# Mutational analysis of a minibinder against a bacterial plasmid stabilization system protein

The target is a bacterial plasmid stabilization system protein.

Target sequence: MTNLNENINYTVVISIDAGEFFESASATLQKKLNRCFERLKINPRNHPNIKSLKGELSGYYRYRVGDYRVIYEINDDLKLVTIIFIAYRSKVYE

Starting binder sequence: ERLVYYINPDDFADEEMTPEEIEAARQEAIATVKARFPGAKNLEFSVKTYKDGRPYAPLSFER

Here is the predicted structure of the unmutated complex.
Amino acid sequence: MTNLNENINYTVVISIDAGEFFESASATLQKKLNRCFERLKINPRNHPNIKSLKGELSGYYRYRVGDYRVIYEINDDLKLVTIIFIAYRSKVYE
Amino acid sequence: ERLVYYINPDDFADEEMTPEEIEAARQEAIATVKARFPGAKNLEFSVKTYKDGRPYAPLSFER
Repeated sequence: MTNLNENINYTVVISIDAGEFFESASATLQKKLNRCFERLKINPRNHPNIKSLKGELSGYYRYRVGDYRVIYEINDDLKLVTIIFIAYRSKVYE
Repeated sequence: ERLVYYINPDDFADEEMTPEEIEAARQEAIATVKARFPGAKNLEFSVKTYKDGRPYAPLSFER
């Protein structure tokens, strides 16, 4: 295990609800979500799967993982990404 | 507010964690959380298993 973190700019933490979704997900989905989390540690804004959200979720971002969306916020002062919830694409604005 | 931080699962490959690896993961997670959240409290560490059998080590805490 290396102590070199030169590629990582952010710490990712996860809400309890998103963690429960993650633990209940299939093995395939867990692997894809882990790749999402690793990308967010490096750059939470610049990726084809990332969009900033509008309307009621203005100020949040989403990362697309298949039919699911990982909703998160960014705190640049703390270098922190907080995963708020994970939901099927049609449920994001509910 | 209660949040979860966990160690990168690739660090534990496909093997069960030894007691030494568990303690190292615990100390690393605690250090990271306290550095990022100086007011963090009620830290709870556990070792769990992904659906594919790989171990991971979540640390929950109150922000």

All structures and outcomes below are computational predictions, and none has been measured in the laboratory.

## 1. T32I

Predicted binding after T32I is on par with that of the starting design, which remains the reference, the best design so far. In the binder's first helix, T32 has no persistent target contact, and isoleucine only grazes target T11, apparently too little to matter.

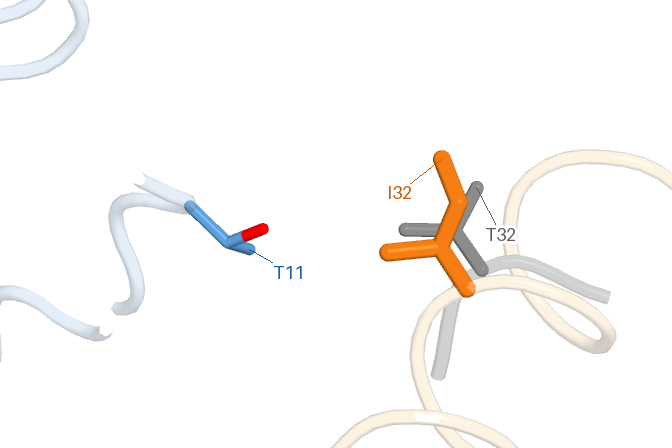
T32I near target T11, with the old side chain in gray, the new one in orange and the target in blue. The close-ups each come from a single predicted structure, whose polar contacts are dashed; the discussion ignores those that don't recur across predictions.

## 2. F61K

With F61K, predicted binding weakens sharply. F61, on the binder's fifth strand, lightly touches target V13, whereas the lysine variant cannot be placed reliably on the target. A charge may be poorly tolerated beside this nonpolar surface or within the binder's own fold.

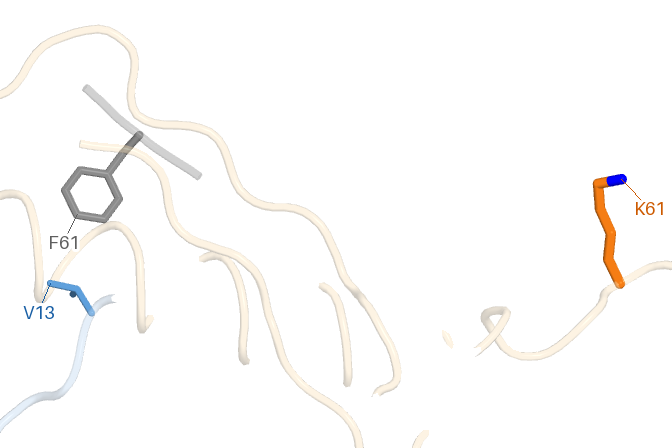
F61K overlaid on the reference pose, with target V13.

## 3. D11S/F37M

With D11S/F37M, the design likely ranks above the reference as a binder, and it becomes the new reference. Both binder positions lie in loops. Position 11 has no stable target contact before or after, while methionine at 37 keeps the phenylalanine's packing against target L80 but loses target V13. These contacts do not explain the gain, and neither mutation can be credited alone.

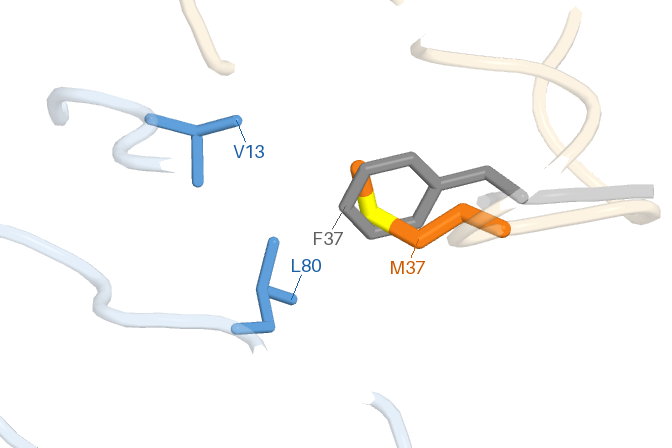
F37M with target V13 and L80.

## 4. K51I

The predicted affinity conferred by K51I trails that of the reference by a wide margin. From a binder loop, K51 hydrogen-bonds to the backbone of target S24 and A25, lies against S26, A27 and Q30, and bonds to Q30 through its own backbone. The isoleucine variant has no dependable binding mode, plausibly because its side chain cannot donate hydrogen bonds.

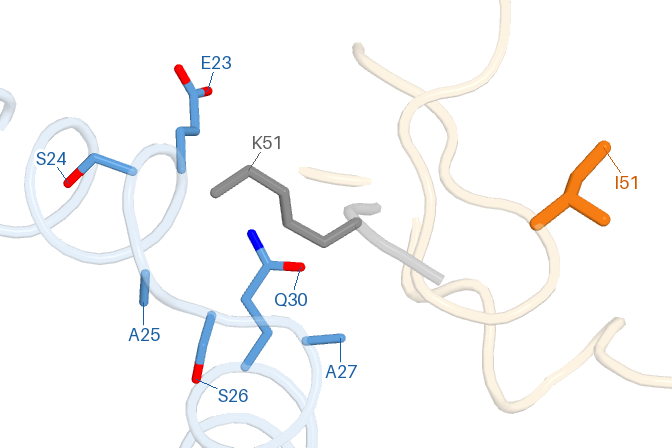
K51I overlaid on the reference pose, with target E23 to A27 and Q30.

## 5. R36S/F61Y

The R36S/F61Y mutations are predicted to leave the binder much less able to bind the target. R36, in the binder's first helix, hydrogen-bonds to and rests against target T11, whereas serine only skims T11 and L78. Binder Y61 retains the phenylalanine's packing with target V13, which also gains binder M37 as binder L3 shifts from V13 to target S15. Either mutation could contribute to the loss.

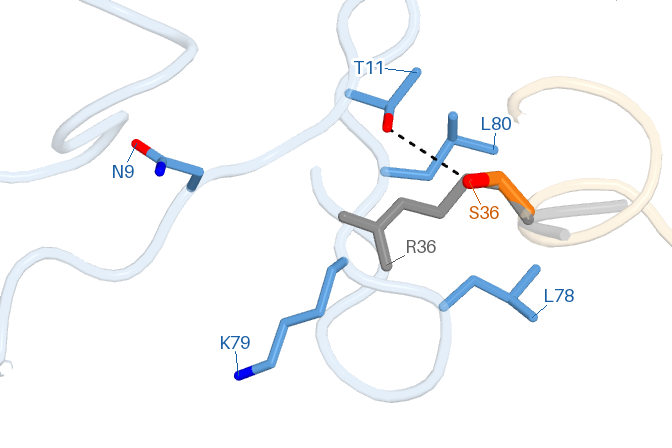
R36S with target N9, T11 and L78 to L80.

## 6. R63M

Modelled binding after R63M is far worse than that of the reference. The binder's terminal R63 only brushes target E73, L80 and T82, yet methionine leaves the docking uncertain. Lost attraction to the acidic E73 may contribute, but such light contacts hardly explain so large an effect.

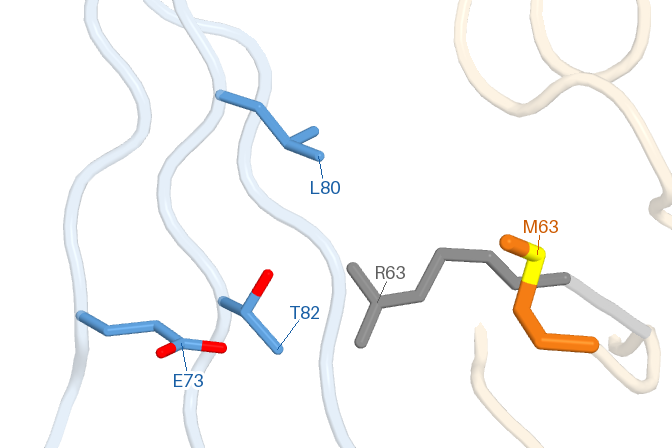
R63M with target E73, L80 and T82.

## 7. K51R/Y56M

With K51R/Y56M, computed binding weakens greatly. In the reference, binder K51 engages the target from S24 to Q30, and Y56, on the binder's fourth strand, hydrogen-bonds to target E23. The variant yields no reliable complex. Arginine may fit the lysine site poorly, and methionine lacks a hydroxyl, but the two effects cannot be separated.

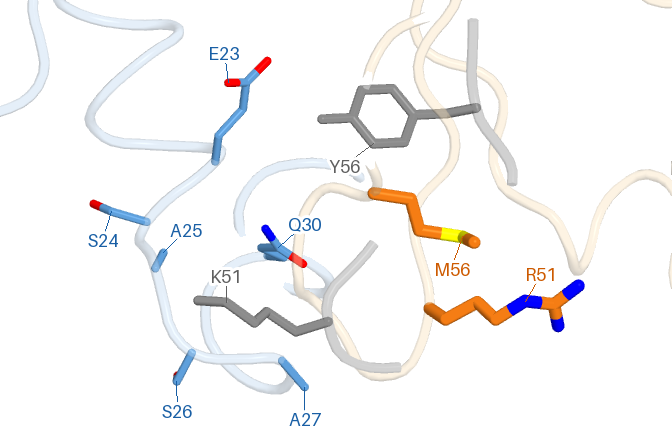
K51R/Y56M overlaid on the reference pose, with target E23 to A27 and Q30.

## 8. R2F

With R2F, the design is expected to rank far below the reference as a binder. On the binder's first strand, phenylalanine keeps the arginine's packing against target I16 and adds a backbone hydrogen bond to it. Binder L3 also gains contact with target S15, and binder N8 with target E38. The added contacts leave the decline unexplained.

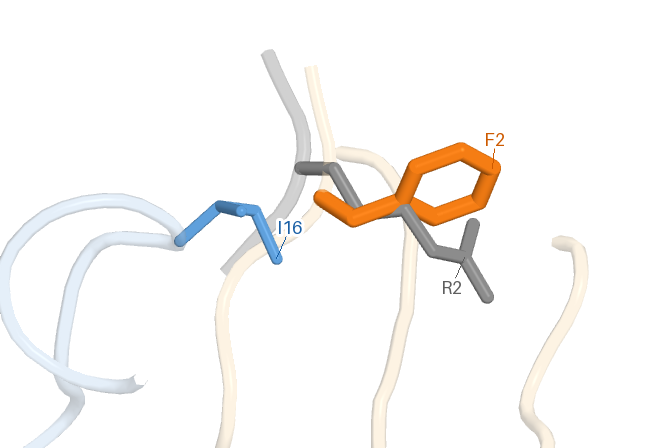
R2F with target I16.

## 9. R36W/R63Y

The modelled affinity conferred by R36W/R63Y falls far short of the reference's. Binder R36 bonds to target T11 and binder R63 sits lightly against target E73, L80 and T82, but with both replaced, no trustworthy arrangement emerges. Aromatic bulk or lost charge could be responsible, and this pair does not distinguish the two sites.

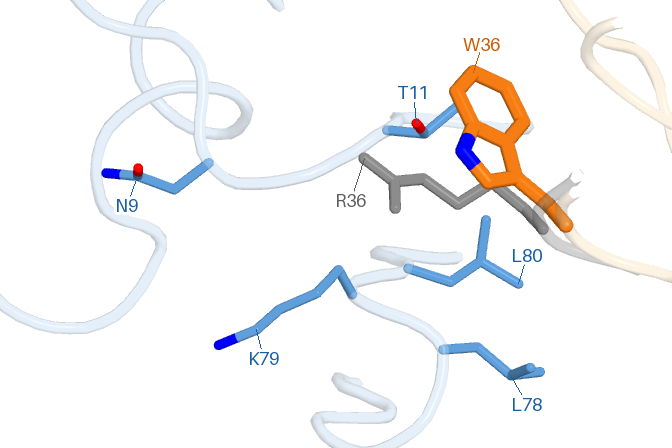
R36W with target N9, T11 and L78 to L80.

## 10. R36D

R36D is predicted to leave the binder less able to bind the target. Aspartate still hydrogen-bonds to target T11 but lacks the arginine's packing against it, and binder D52 loses contact with target K31. This suggests that a hydrogen bond alone does not satisfy position 36.

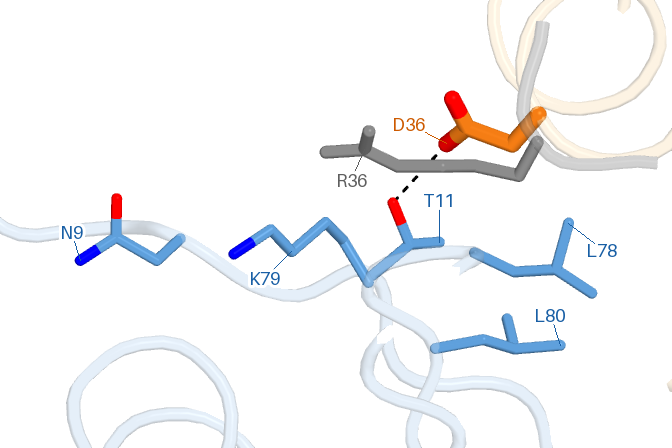
R36D with target N9, T11 and L78 to L80.

## 11. Y56H

Predicted binding after Y56H is much poorer than that of the reference. Binder Y56 hydrogen-bonds to target E23, whereas the histidine variant has no well-defined position on the target. Histidine can also donate a hydrogen bond, but it may be too short to reach the carboxylate.

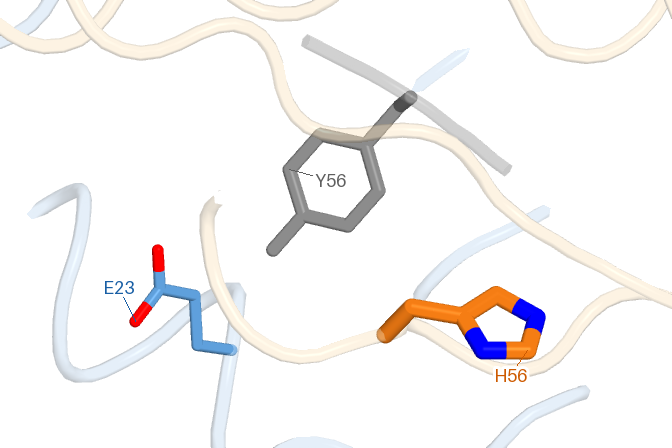
Y56H overlaid on the reference pose, with target E23.

## 12. D52E

With D52E, modelled binding drops steeply. The binder loop residue D52 rests against target K31, while glutamate merely grazes target A27. Binder Y6 and Y50 both lose target F22, and Y50 loses its hydrogen bond to target N34. Since the charge is unchanged, the extra length probably unsettles the surrounding fit.

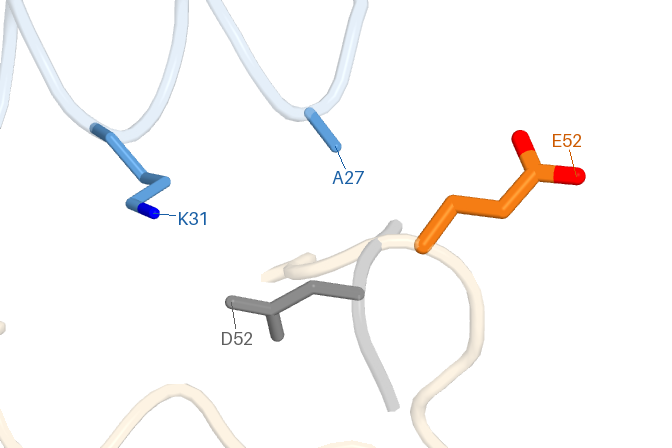
D52E with target A27 and K31.

## 13. R36W

With R36W alone, the design is predicted to rank far beneath the reference as a binder. Tryptophan gives up the hydrogen bond to target T11 and spreads across T11, V13 and L80, while binder M37 loses its contact with target L80. The large ring may crowd its neighbor off this patch.

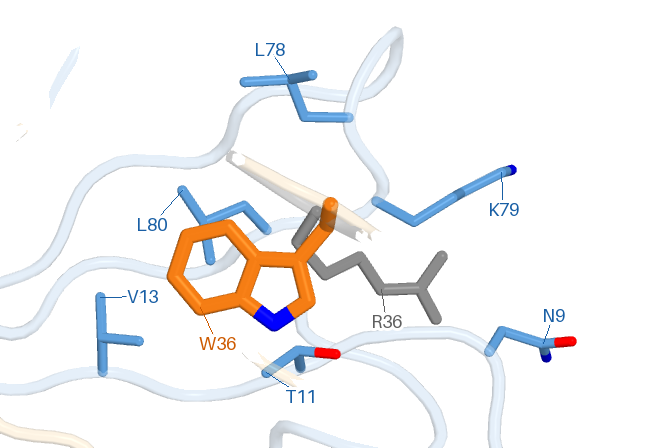
R36W with target N9, T11, V13 and L78 to L80.

## 14. Y56N

The computed affinity conferred by Y56N lags far behind that of the reference. With asparagine replacing the tyrosine that bonds to target E23, the binder cannot be docked with confidence. As with histidine, a shorter polar side chain seems unable to supply the tyrosine's reach.

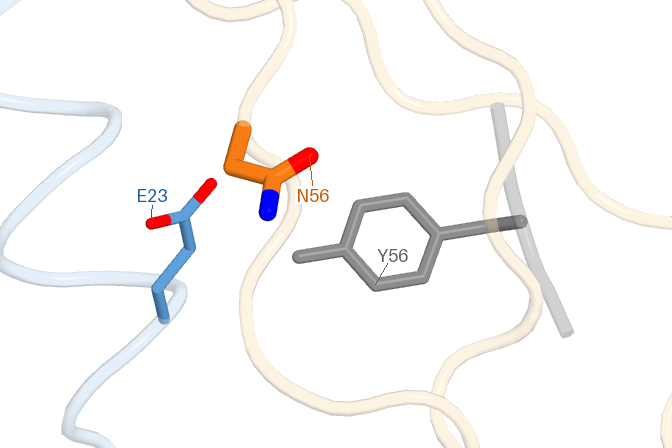
Y56N overlaid on the reference pose, with target E23.

## 15. V4T/Y50D

V4T/Y50D is expected to leave the binder far less able to bind the target. On the binder's first strand, position 4 keeps its backbone hydrogen bond with target I14. On the third, Y50 lies against target F22 and N34 and bonds to N34, whereas aspartate scarcely reaches target Q30. Binder Y6, K51 and D52 also lose packing contacts, although K51 gains target A25. Removal of the ring is a plausible cause, but it is not tested alone.

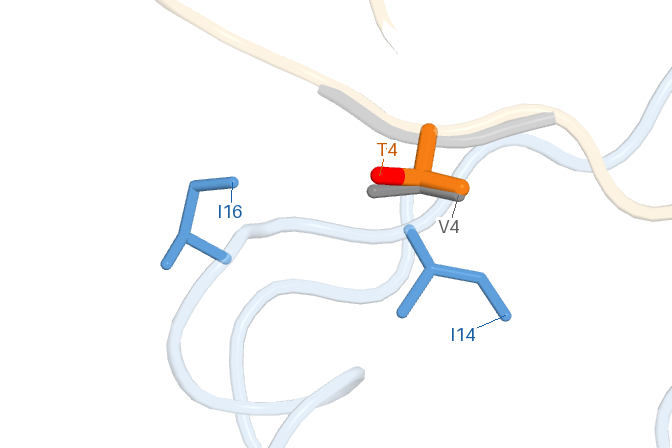
V4T with target I14 and I16.

## 16. F61Y

Computed binding after F61Y alone is worse than that of the reference. Packing against target V13 dwindles to a light touch. Binder L3, Y6 and R36 lose packing with target V13, F22 and T11, respectively, while binder P38 gains target L78. Together with F61K, this suggests that position 61 tolerates polarity poorly.

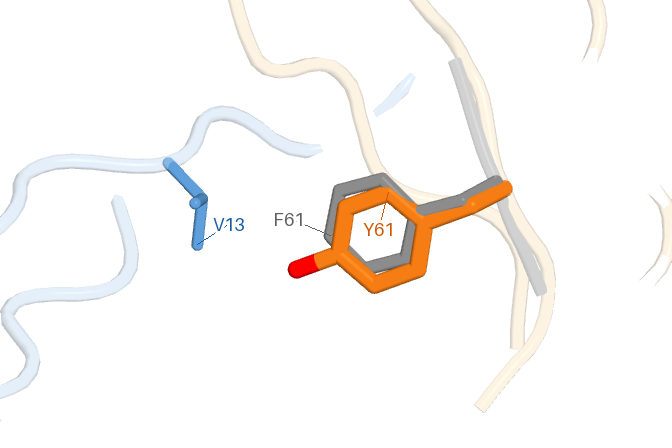
F61Y with target V13.

## 17. Y5W

With Y5W, predicted binding weakens severely. On the binder's first strand, both rings lie against target T11 and V13. Binder R36, however, loses its packing with target T11 and gains a hydrogen bond to the backbone of target K79. The larger ring may displace it without adding useful contact.

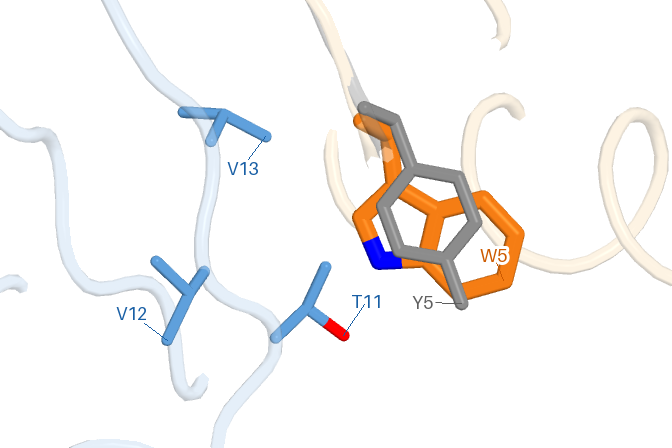
Y5W with target T11, V12 and V13.

## 18. R36V

With R36V, the design is predicted to rank above the reference as a binder, and the mutation is carried forward. Valine loses the hydrogen bond to target T11 but retains packing against it. Compact nonpolar contact appears to suit this site, where serine and aspartate offer little packing and tryptophan may offer too much bulk.

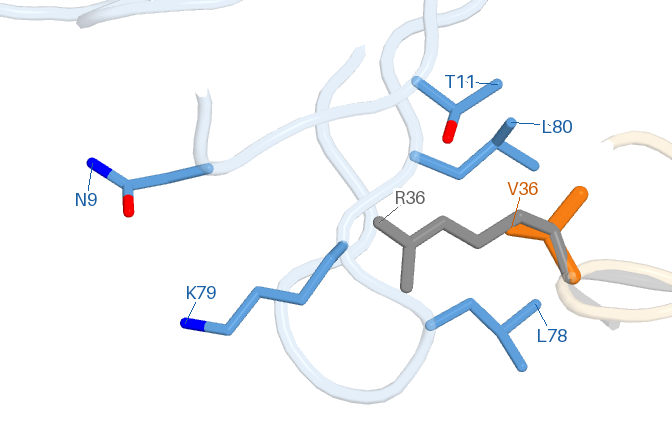
R36V with target N9, T11 and L78 to L80.

## 19. M37F

The predicted affinity conferred by M37F exceeds that of the reference, and this reversion is retained. Like methionine, phenylalanine sits against target L80, and binder V36 now reaches L80 as well. The rigid ring may help seat the neighboring valine.

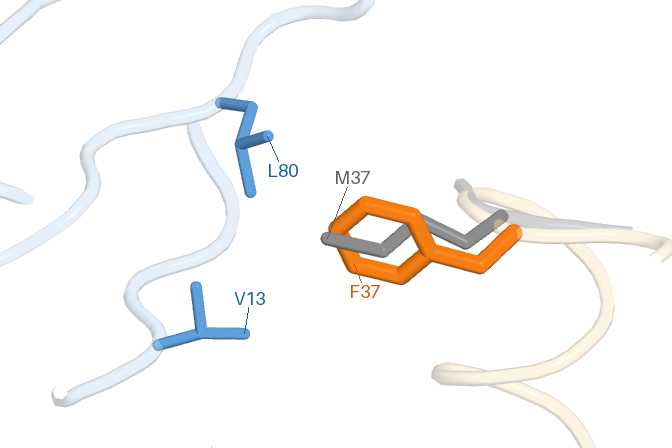
M37F with target V13 and L80.

## Final design and interface requirements

The best design overall is variant 19, which differs from the start by D11S/R36V and is predicted to bind far better, with a confidently modelled interface. D11S is never tested alone, so its contribution remains unresolved.

Final binder sequence: ERLVYYINPDSFADEEMTPEEIEAARQEAIATVKAVFPGAKNLEFSVKTYKDGRPYAPLSFER

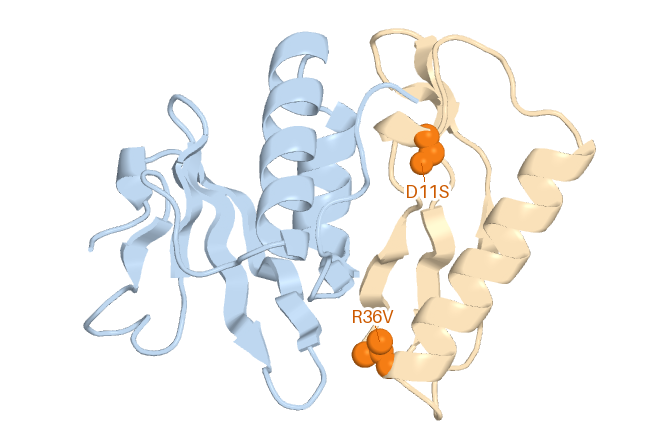
The final complex, with the target in pale blue, the binder in pale orange and the D11S/R36V side chains as orange spheres.

The predictions favor a binder that engages two regions of the target. At the first, the backbone of binder V4 pairs with the target strand at I14, while binder R2, L3, Y5 and Y6 pack along target T11, V13, I14 and I16. The patch formed by target T11, V13 and L80 favors closely fitted nonpolar side chains, with valine at binder position 36 and phenylalanine at 37 and 61.

At the second, from target F22 to E38, the predictions favor polar groups with the appropriate reach. Binder K51 bonds to the backbone of target S24 and A25, and the short D52 lies against target K31. Target E23 takes a salt bridge from binder K48 and a hydrogen bond from binder Y56. The ring of binder Y50 covers target F22 and N34, and binder N8 bonds to target E38.

In the binder, the predictions disfavor tryptophan at 5 or 36, aspartate at 36, polarity at 61, isoleucine at 51, a longer acid at 52 and shorter side chains at 56. They also disfavor the nonpolar replacements tried for R2 and R63, for reasons the contacts do not reveal. Additional contacts alone are a poor guide to better predicted binding.